Engineer: The site on this bacterial VRR-NUC domain-containing protein mixes greasy helix and strand surfaces with charged side chains and exposed backbone. How does a nanobody cover the first while satisfying the rest?

The target is: MSNGVVEGFNPAKKPKKREFKIEDYLKEQVEKIGGKCYKFVSPGYDGMPDRIVVFSGCVIFVETKRPGKKPRALQKIRLEELQMQGVITAVVSTKKEADFIVDFLSTRYWRT

The starting nanobody, numbered sequentially like the target, is: EVQLVESGGGLVQAGGSLRLSCVASGIILRYHVIAWYRQPPGNERDWVATIKGDRTDYADSVKGRFTVSRDNAKNTLYLQMNSLEPEDTATYYCWDLNYNIWGQGTLVTVSS

In silico complex, binder last:
Amino acid sequence: MSNGVVEGFNPAKKPKKREFKIEDYLKEQVEKIGGKCYKFVSPGYDGMPDRIVVFSGCVIFVETKRPGKKPRALQKIRLEELQMQGVITAVVSTKKEADFIVDFLSTRYWRT
Amino acid sequence: EVQLVESGGGLVQAGGSLRLSCVASGIILRYHVIAWYRQPPGNERDWVATIKGDRTDYADSVKGRFTVSRDNAKNTLYLQMNSLEPEDTATYYCWDLNYNIWGQGTLVTVSS
């Protein structure tokens, strides 16, 4: 018997099948390298990025989107405003995109 | 529309030099984290160098031989590659961390 499907399954203990959410994936991968991924809320300003990633002195504001989706116009304006102040931003919509960002952080490609 | 276009690849003899360009549109390069990656034939993409503002960082394998620079007026990133070795043979890509956008790549072949 294969070990994946027919192992001692108890339906009452089966984890709920979770919808894939890129923000959860990003958080998990950031935490694996010792970083933090916080929800960011800005009550005074609409369209701000929805996550802050922090690792080893680096702060990245991250806008997460479903695959194939791009930031709305206001979100793009906010990203550009942050960029012009020297703040690192990222737009992440796929696991591959999250993996590249996390790998970049973990290998210290941009630290002083 | 954000776009990165690499150019300047070609065939060069070992010990030679080559300068790659990455022309950006839809972003202002000096506000972004931009990196050079390379993909040797049959291998995965490897990090080469990163620039943010005036800070640069390099992979150990290219330190002292490769230099990243930026021309803000042309919104263009350069990779000056000196003392080229056959192991530098790869397709070279520029990558924008902020929007997670890759160029199409430019092939560098270093013959012995």

Analyst: That depends on the position. All structures and effects here are computed from model predictions, not measured.

Engineer: Take N98M/N100Q, in the nanobody's CDR3. N98 hydrogen-bonds to target T89 and the V91 backbone, and N100 touches target E97.

Analyst: Predicted binding is improved, and both mutations carry forward. M98 gives up the T89 hydrogen bonds but keeps the V91 backbone pairing and reaches target L79, E80 and Q83. Q100 adds target I101. Longer side chains probably cover more surface, though their contributions cannot be separated.

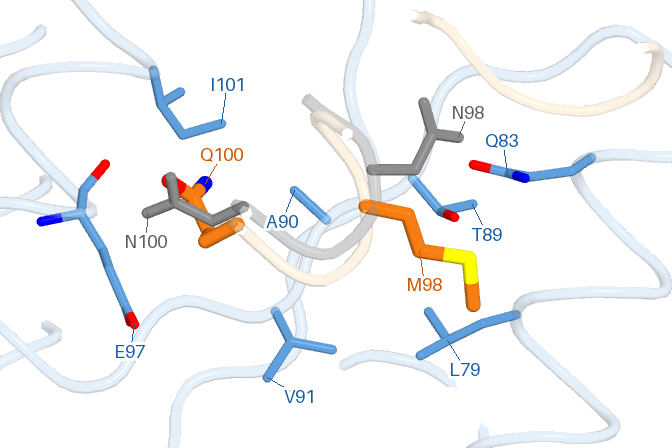
N98M/N100Q near target L79, Q83, T89, E97 and I101, with old side chains gray, new ones orange and target residues blue. Throughout, dashed lines are the polar contacts of just the one model drawn; some don't hold up in repeat predictions, and the text doesn't count them.

Engineer: What about V33L/Y99W? In CDR1, V33 meets target I88 and F104, while Y99 in CDR3 only grazes target K76 and E80.

Analyst: Predicted affinity rises, and both are kept. L33 adds target W110, and W99 lies against target P71, K76 and V91. The larger hydrophobic groups plausibly fill spare room.

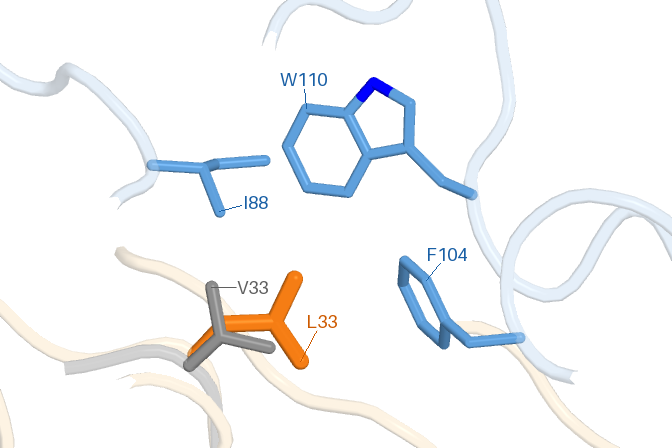
V33L beside target I88, F104 and W110.

Engineer: And Y31N/M98L? Y31, in CDR1, rests on target Q83 and M84, with a backbone hydrogen bond to Q83. M98 touches target L79, Q83 and T89.

Analyst: Predicted affinity is lower than for the best design so far. L98 keeps those contacts and adds target A90, but N31 scarcely reaches Q83 or M84. Losing the ring is the likelier cost, although neither mutation is isolated.

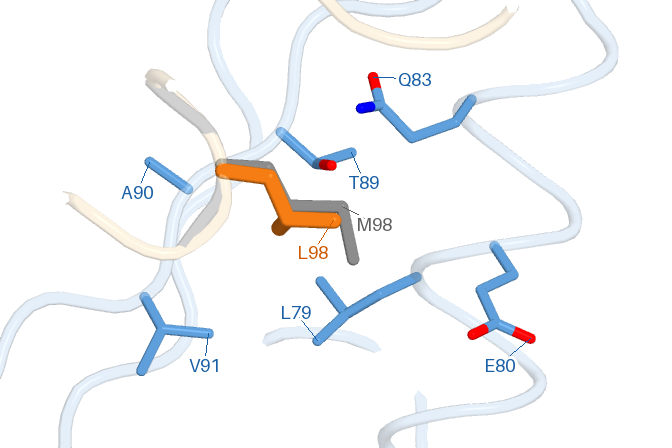
M98L near target L79, Q83, T89 and A90.

Engineer: Consider T50V/Q100N. T50, in CDR2, brushes target F104 and Y109, and Q100 contacts target E97 and I101.

Analyst: This candidate is predicted to destabilize the complex greatly. V50 finds target W110 as binder L33 loses it. N100 trades I101 for target V91, and binder Y31 loses its hold on Q83. Either mutation could be responsible.

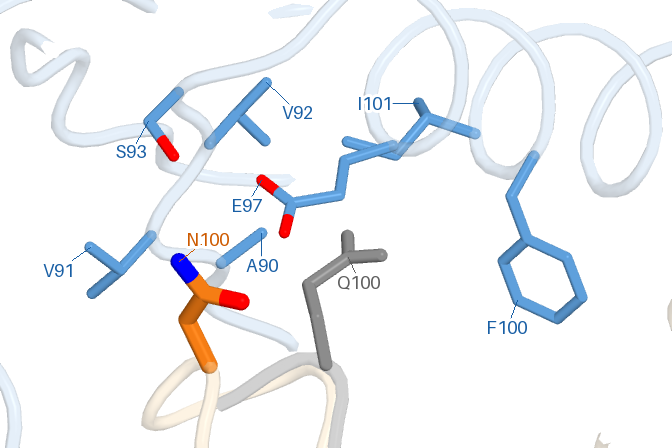
Q100N near target V91, E97 and I101.

Engineer: How does Y31R/M98N fare? It replaces the ring on target Q83 and M84 and the methionine on L79, Q83 and T89.

Analyst: Predicted affinity falls sharply. N98 recovers the T89 hydrogen bonds but leaves L79, and R31 retains only M84. The polar bonds apparently do not repay the combined loss of packing.

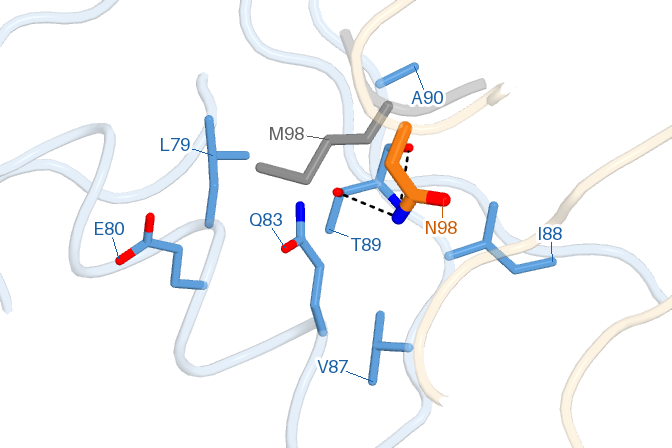
M98N beside target L79, Q83 and T89.

Engineer: R55F changes a CDR2 arginine that has no steady contact with the target.

Analyst: Predicted binding is essentially unchanged, so R55 stays. F55 touches target T112, at the chain's end, which may offer too little surface to matter.

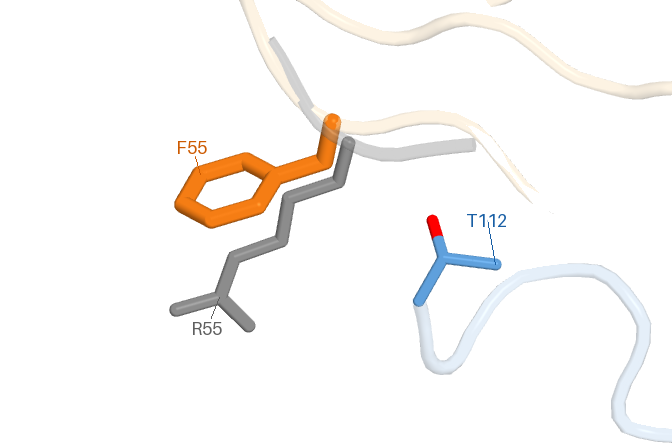
R55F beside target T112.

Engineer: What does M98G do, removing the side chain that lies on target L79, Q83 and T89?

Analyst: It is predicted to destabilize the complex. G98 keeps only the backbone bond to V91. This single mutation suggests that methionine's side chain contributes beyond the backbone pairing, though glycine may also loosen the loop.

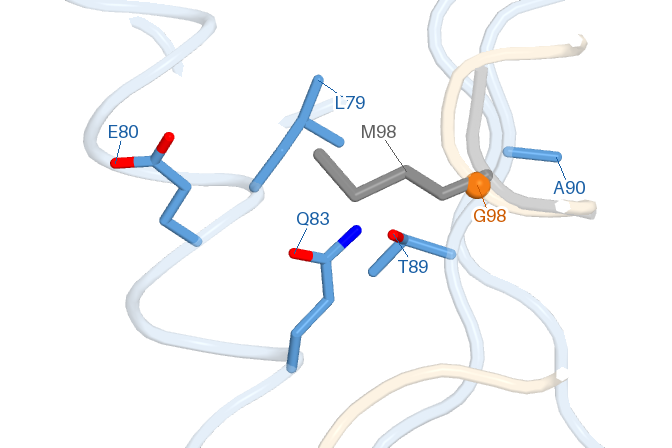
M98G near target L79, Q83 and T89.

Engineer: Take L33M/Q100K. L33 sits among target I88, F104 and W110, and Q100 against E97 and I101.

Analyst: Predicted binding is greatly reduced. The nanobody cannot be placed reliably, so there are no contacts to explain why. A lysine near E97 is evidently no guarantee of a useful salt bridge.

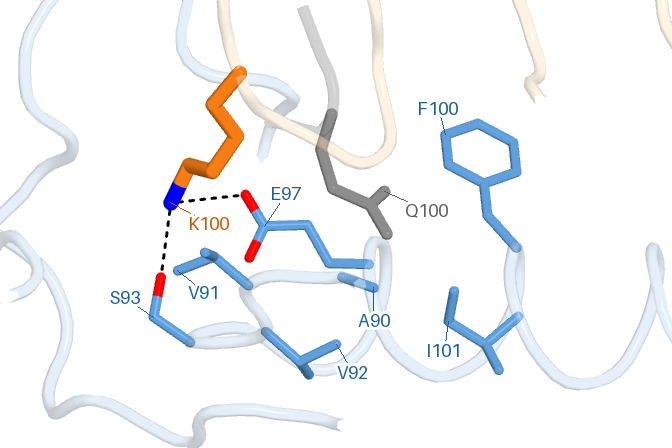
Q100K with target E97, F100 and I101.

Engineer: And L97F? That CDR3 leucine touches target I88, A90, I101 and F104.

Analyst: Predicted affinity is higher, and F97 joins the best design so far. It keeps those neighbors and adds target I60 and T89, while binder H32 gains a hydrogen bond to target E80. The ring likely fills this hydrophobic hollow between strand and helix more completely.

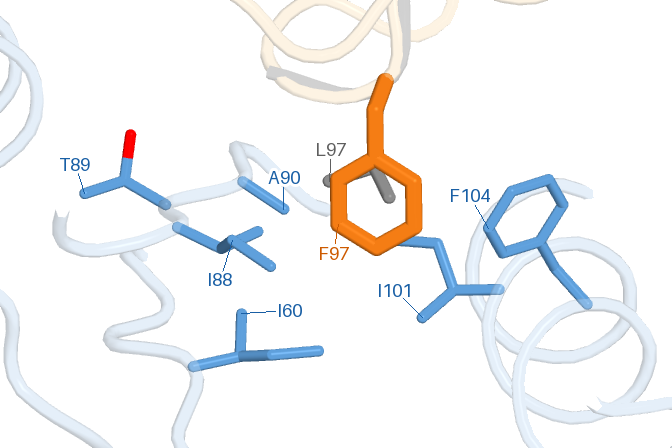
L97F among target I60, I88, T89, A90, I101 and F104.

Engineer: What about L33P/M98N? L33 contacts target I88, F104 and W110, and M98 spans L79, E80, Q83 and T89.

Analyst: Predicted affinity falls. P33 holds only I88. N98 hydrogen-bonds to T89 but loses L79, E80 and the V91 backbone pairing. Both cover less surface, and proline may also distort the binder's backbone.

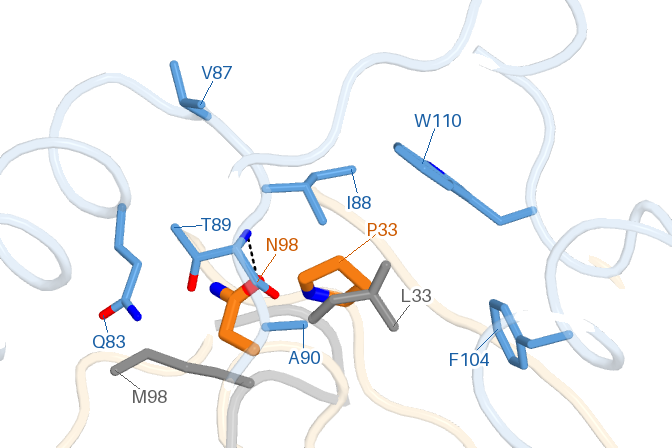
L33P/M98N near target Q83, I88, T89, F104 and W110.

Engineer: Consider K52R/R55F in CDR2. K52 hydrogen-bonds to the target's G86 backbone and touches I88 and W110. R55 now lies along target R111, bonding to its backbone.

Analyst: The pair is predicted to stabilize the complex, and both carry forward. R52 keeps I88 and bonds to the W110 backbone instead, while F55 covers W110, R111 and T112. Since R55F alone was neutral in an earlier background, R52 may position the target's tail for the ring, but that is an inference.

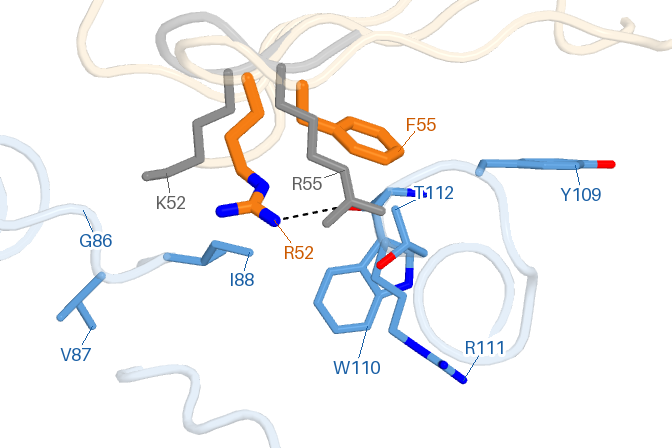
K52R/R55F near target I88, W110, R111 and T112.

Engineer: M98N/W99Y restores starting residues. M98 covers target L79, E80, Q83 and T89, and W99 covers P71, K76 and V91.

Analyst: Predicted affinity is much lower. N98 bonds to T89 and V91 again, but Y99 touches only V91. Together they uncover the helix carrying K76 through Q83, which probably accounts for the drop.

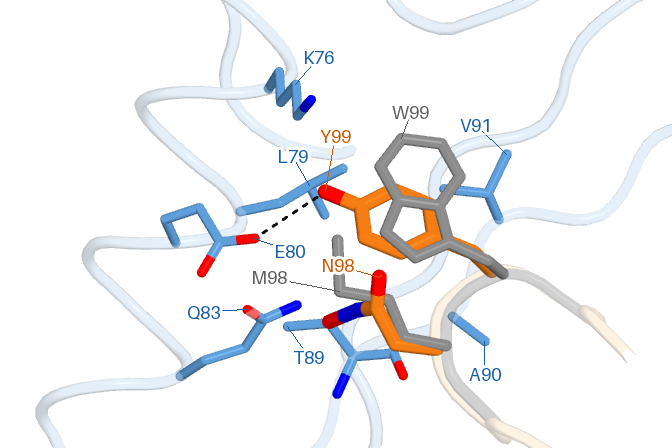
M98N/W99Y near target K76, L79, Q83, T89 and V91.

Engineer: How about F55L, replacing the ring on target W110, R111 and T112?

Analyst: Predicted binding is reduced. L55 just skims T112, and binder R52 loses its bond to W110. With R52 present, hydrophobicity alone seems insufficient here, and the broad, flat ring appears to support the tail.

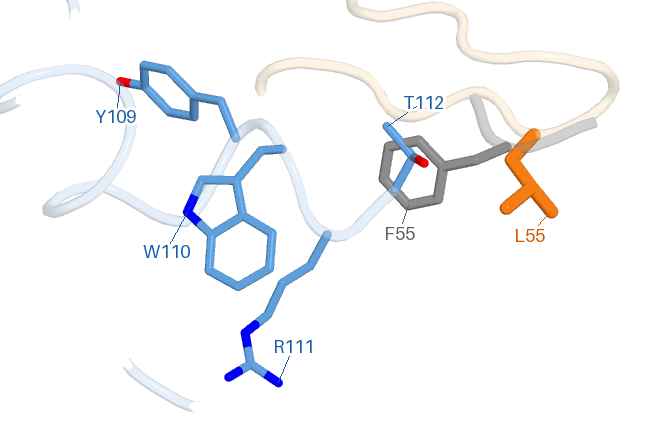
F55L beside target W110, R111 and T112.

Engineer: A35V enlarges a CDR1 alanine that hardly reaches target F104.

Analyst: Predicted affinity stays about level, and A35 is retained. V35 does meet F104, but binder Q100 loses target I101, so the gain and loss may cancel.

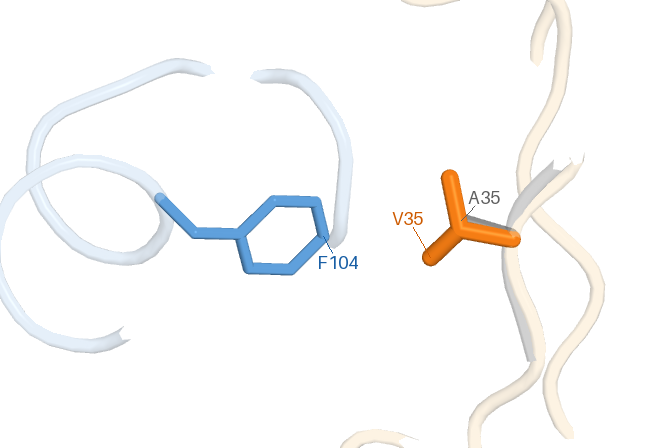
A35V beside target F104.

Engineer: And Y31F/F97W? Y31 rests on target Q83 and M84, and F97 sits among I88, T89, A90, I101, F104 and L105.

Analyst: Predicted affinity drops steeply, and the nanobody shifts position. F31 moves to target G86, W97 trades T89 and L105 for target F100, and binder W47 and T50 lose target Y109. Tryptophan may overfill the hollow, but the missing tyrosine hydroxyl could also matter.

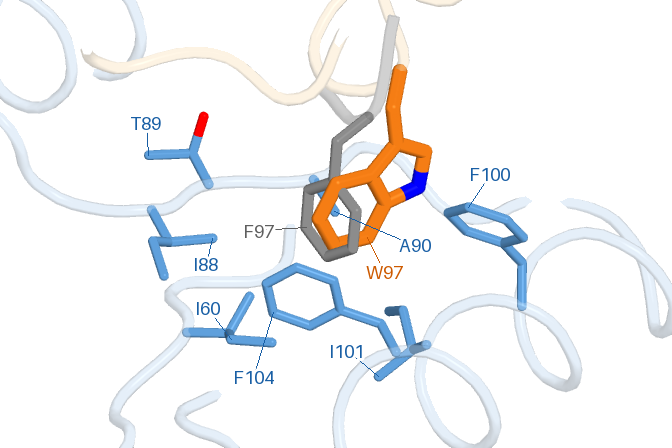
F97W among target I88, A90, F100, I101 and F104.

Engineer: Take F55D/W99K. F55 covers target W110 through T112, and W99 meets P71, K76 and V91.

Analyst: It is predicted to destabilize the complex severely, with no dependable binding arrangement to inspect. Putting charges in place of both aromatic surfaces plausibly removes packing at both ends of the site.

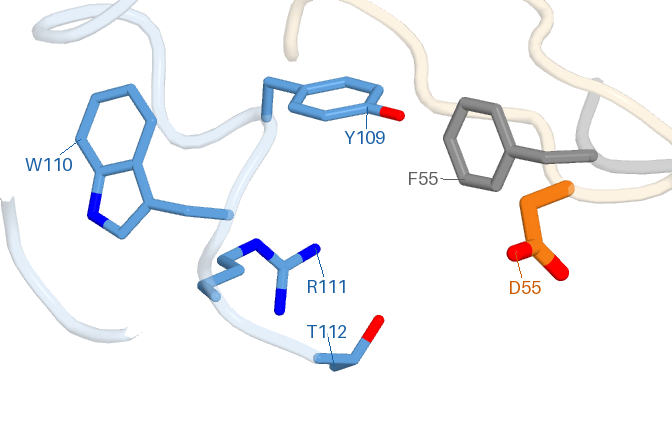
F55D with target W110, R111 and T112.

Engineer: What about Y31R/Q100L? Y31 holds target Q83 and M84, and Q100 touches E97 and I101.

Analyst: Predicted binding is greatly reduced, and the nanobody sits differently. R31 turns to target E80, and L100 adds target A90 and F100, but binder L33 loses F104 and Y37 loses F100. The local gains may come at the expense of the overall fit.

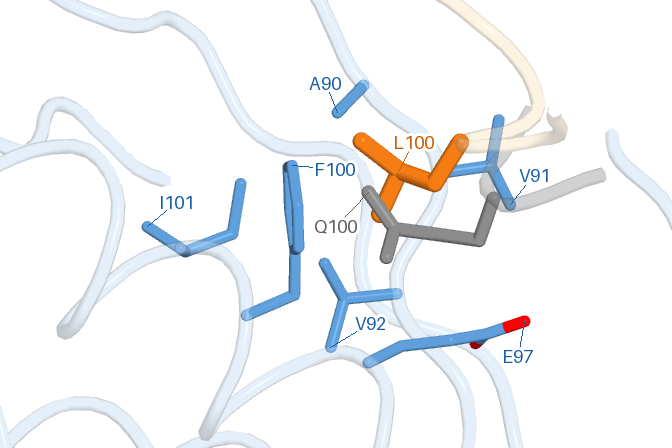
Q100L near target A90, E97, F100 and I101.

Engineer: Which design comes out best overall?

Analyst: The one carrying V33L/K52R/R55F/L97F/N98M/Y99W/N100Q. Its predicted affinity is far higher than the starting design's, and its interface is modelled confidently.

Its sequence is: EVQLVESGGGLVQAGGSLRLSCVASGIILRYHLIAWYRQPPGNERDWVATIRGDFTDYADSVKGRFTVSRDNAKNTLYLQMNSLEPEDTATYYCWDFMWQIWGQGTLVTVSS

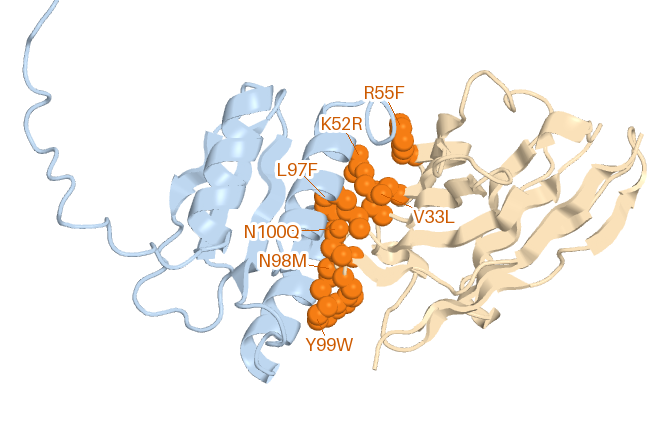
The final complex, with the target pale blue, the binder pale orange and side chains that differ from the start as orange spheres.

Engineer: So what does this target want from a binder?

Analyst: The predictions favor a hydrophobic CDR3 that fits closely. Binder F97 fills the hollow around target I88, I101 and F104, flanked by L33 and W95. Methionine at 98 covers the helix around target L79 while its backbone pairs with V91, and tryptophan at 99 reaches target P71 and K76.

Along the target's tail, they favor arginine at binder 52 together with an aromatic ring at 55. In the final model, binder T50 also bonds to the target's Y109 backbone, and D57 and D60 form salt bridges with target R108, though those acids are never varied. Tyrosine at binder 31 and glutamine at 100 look worth keeping, with the caveat that every replacement comes paired with another mutation.

The predictions argue against stripping the side chain from 98 or putting leucine at 55. Less certainly, they disfavor asparagine at 98, tryptophan at 97 and charges in place of the contacting rings. An extra contact seems to help only when the surrounding fit survives.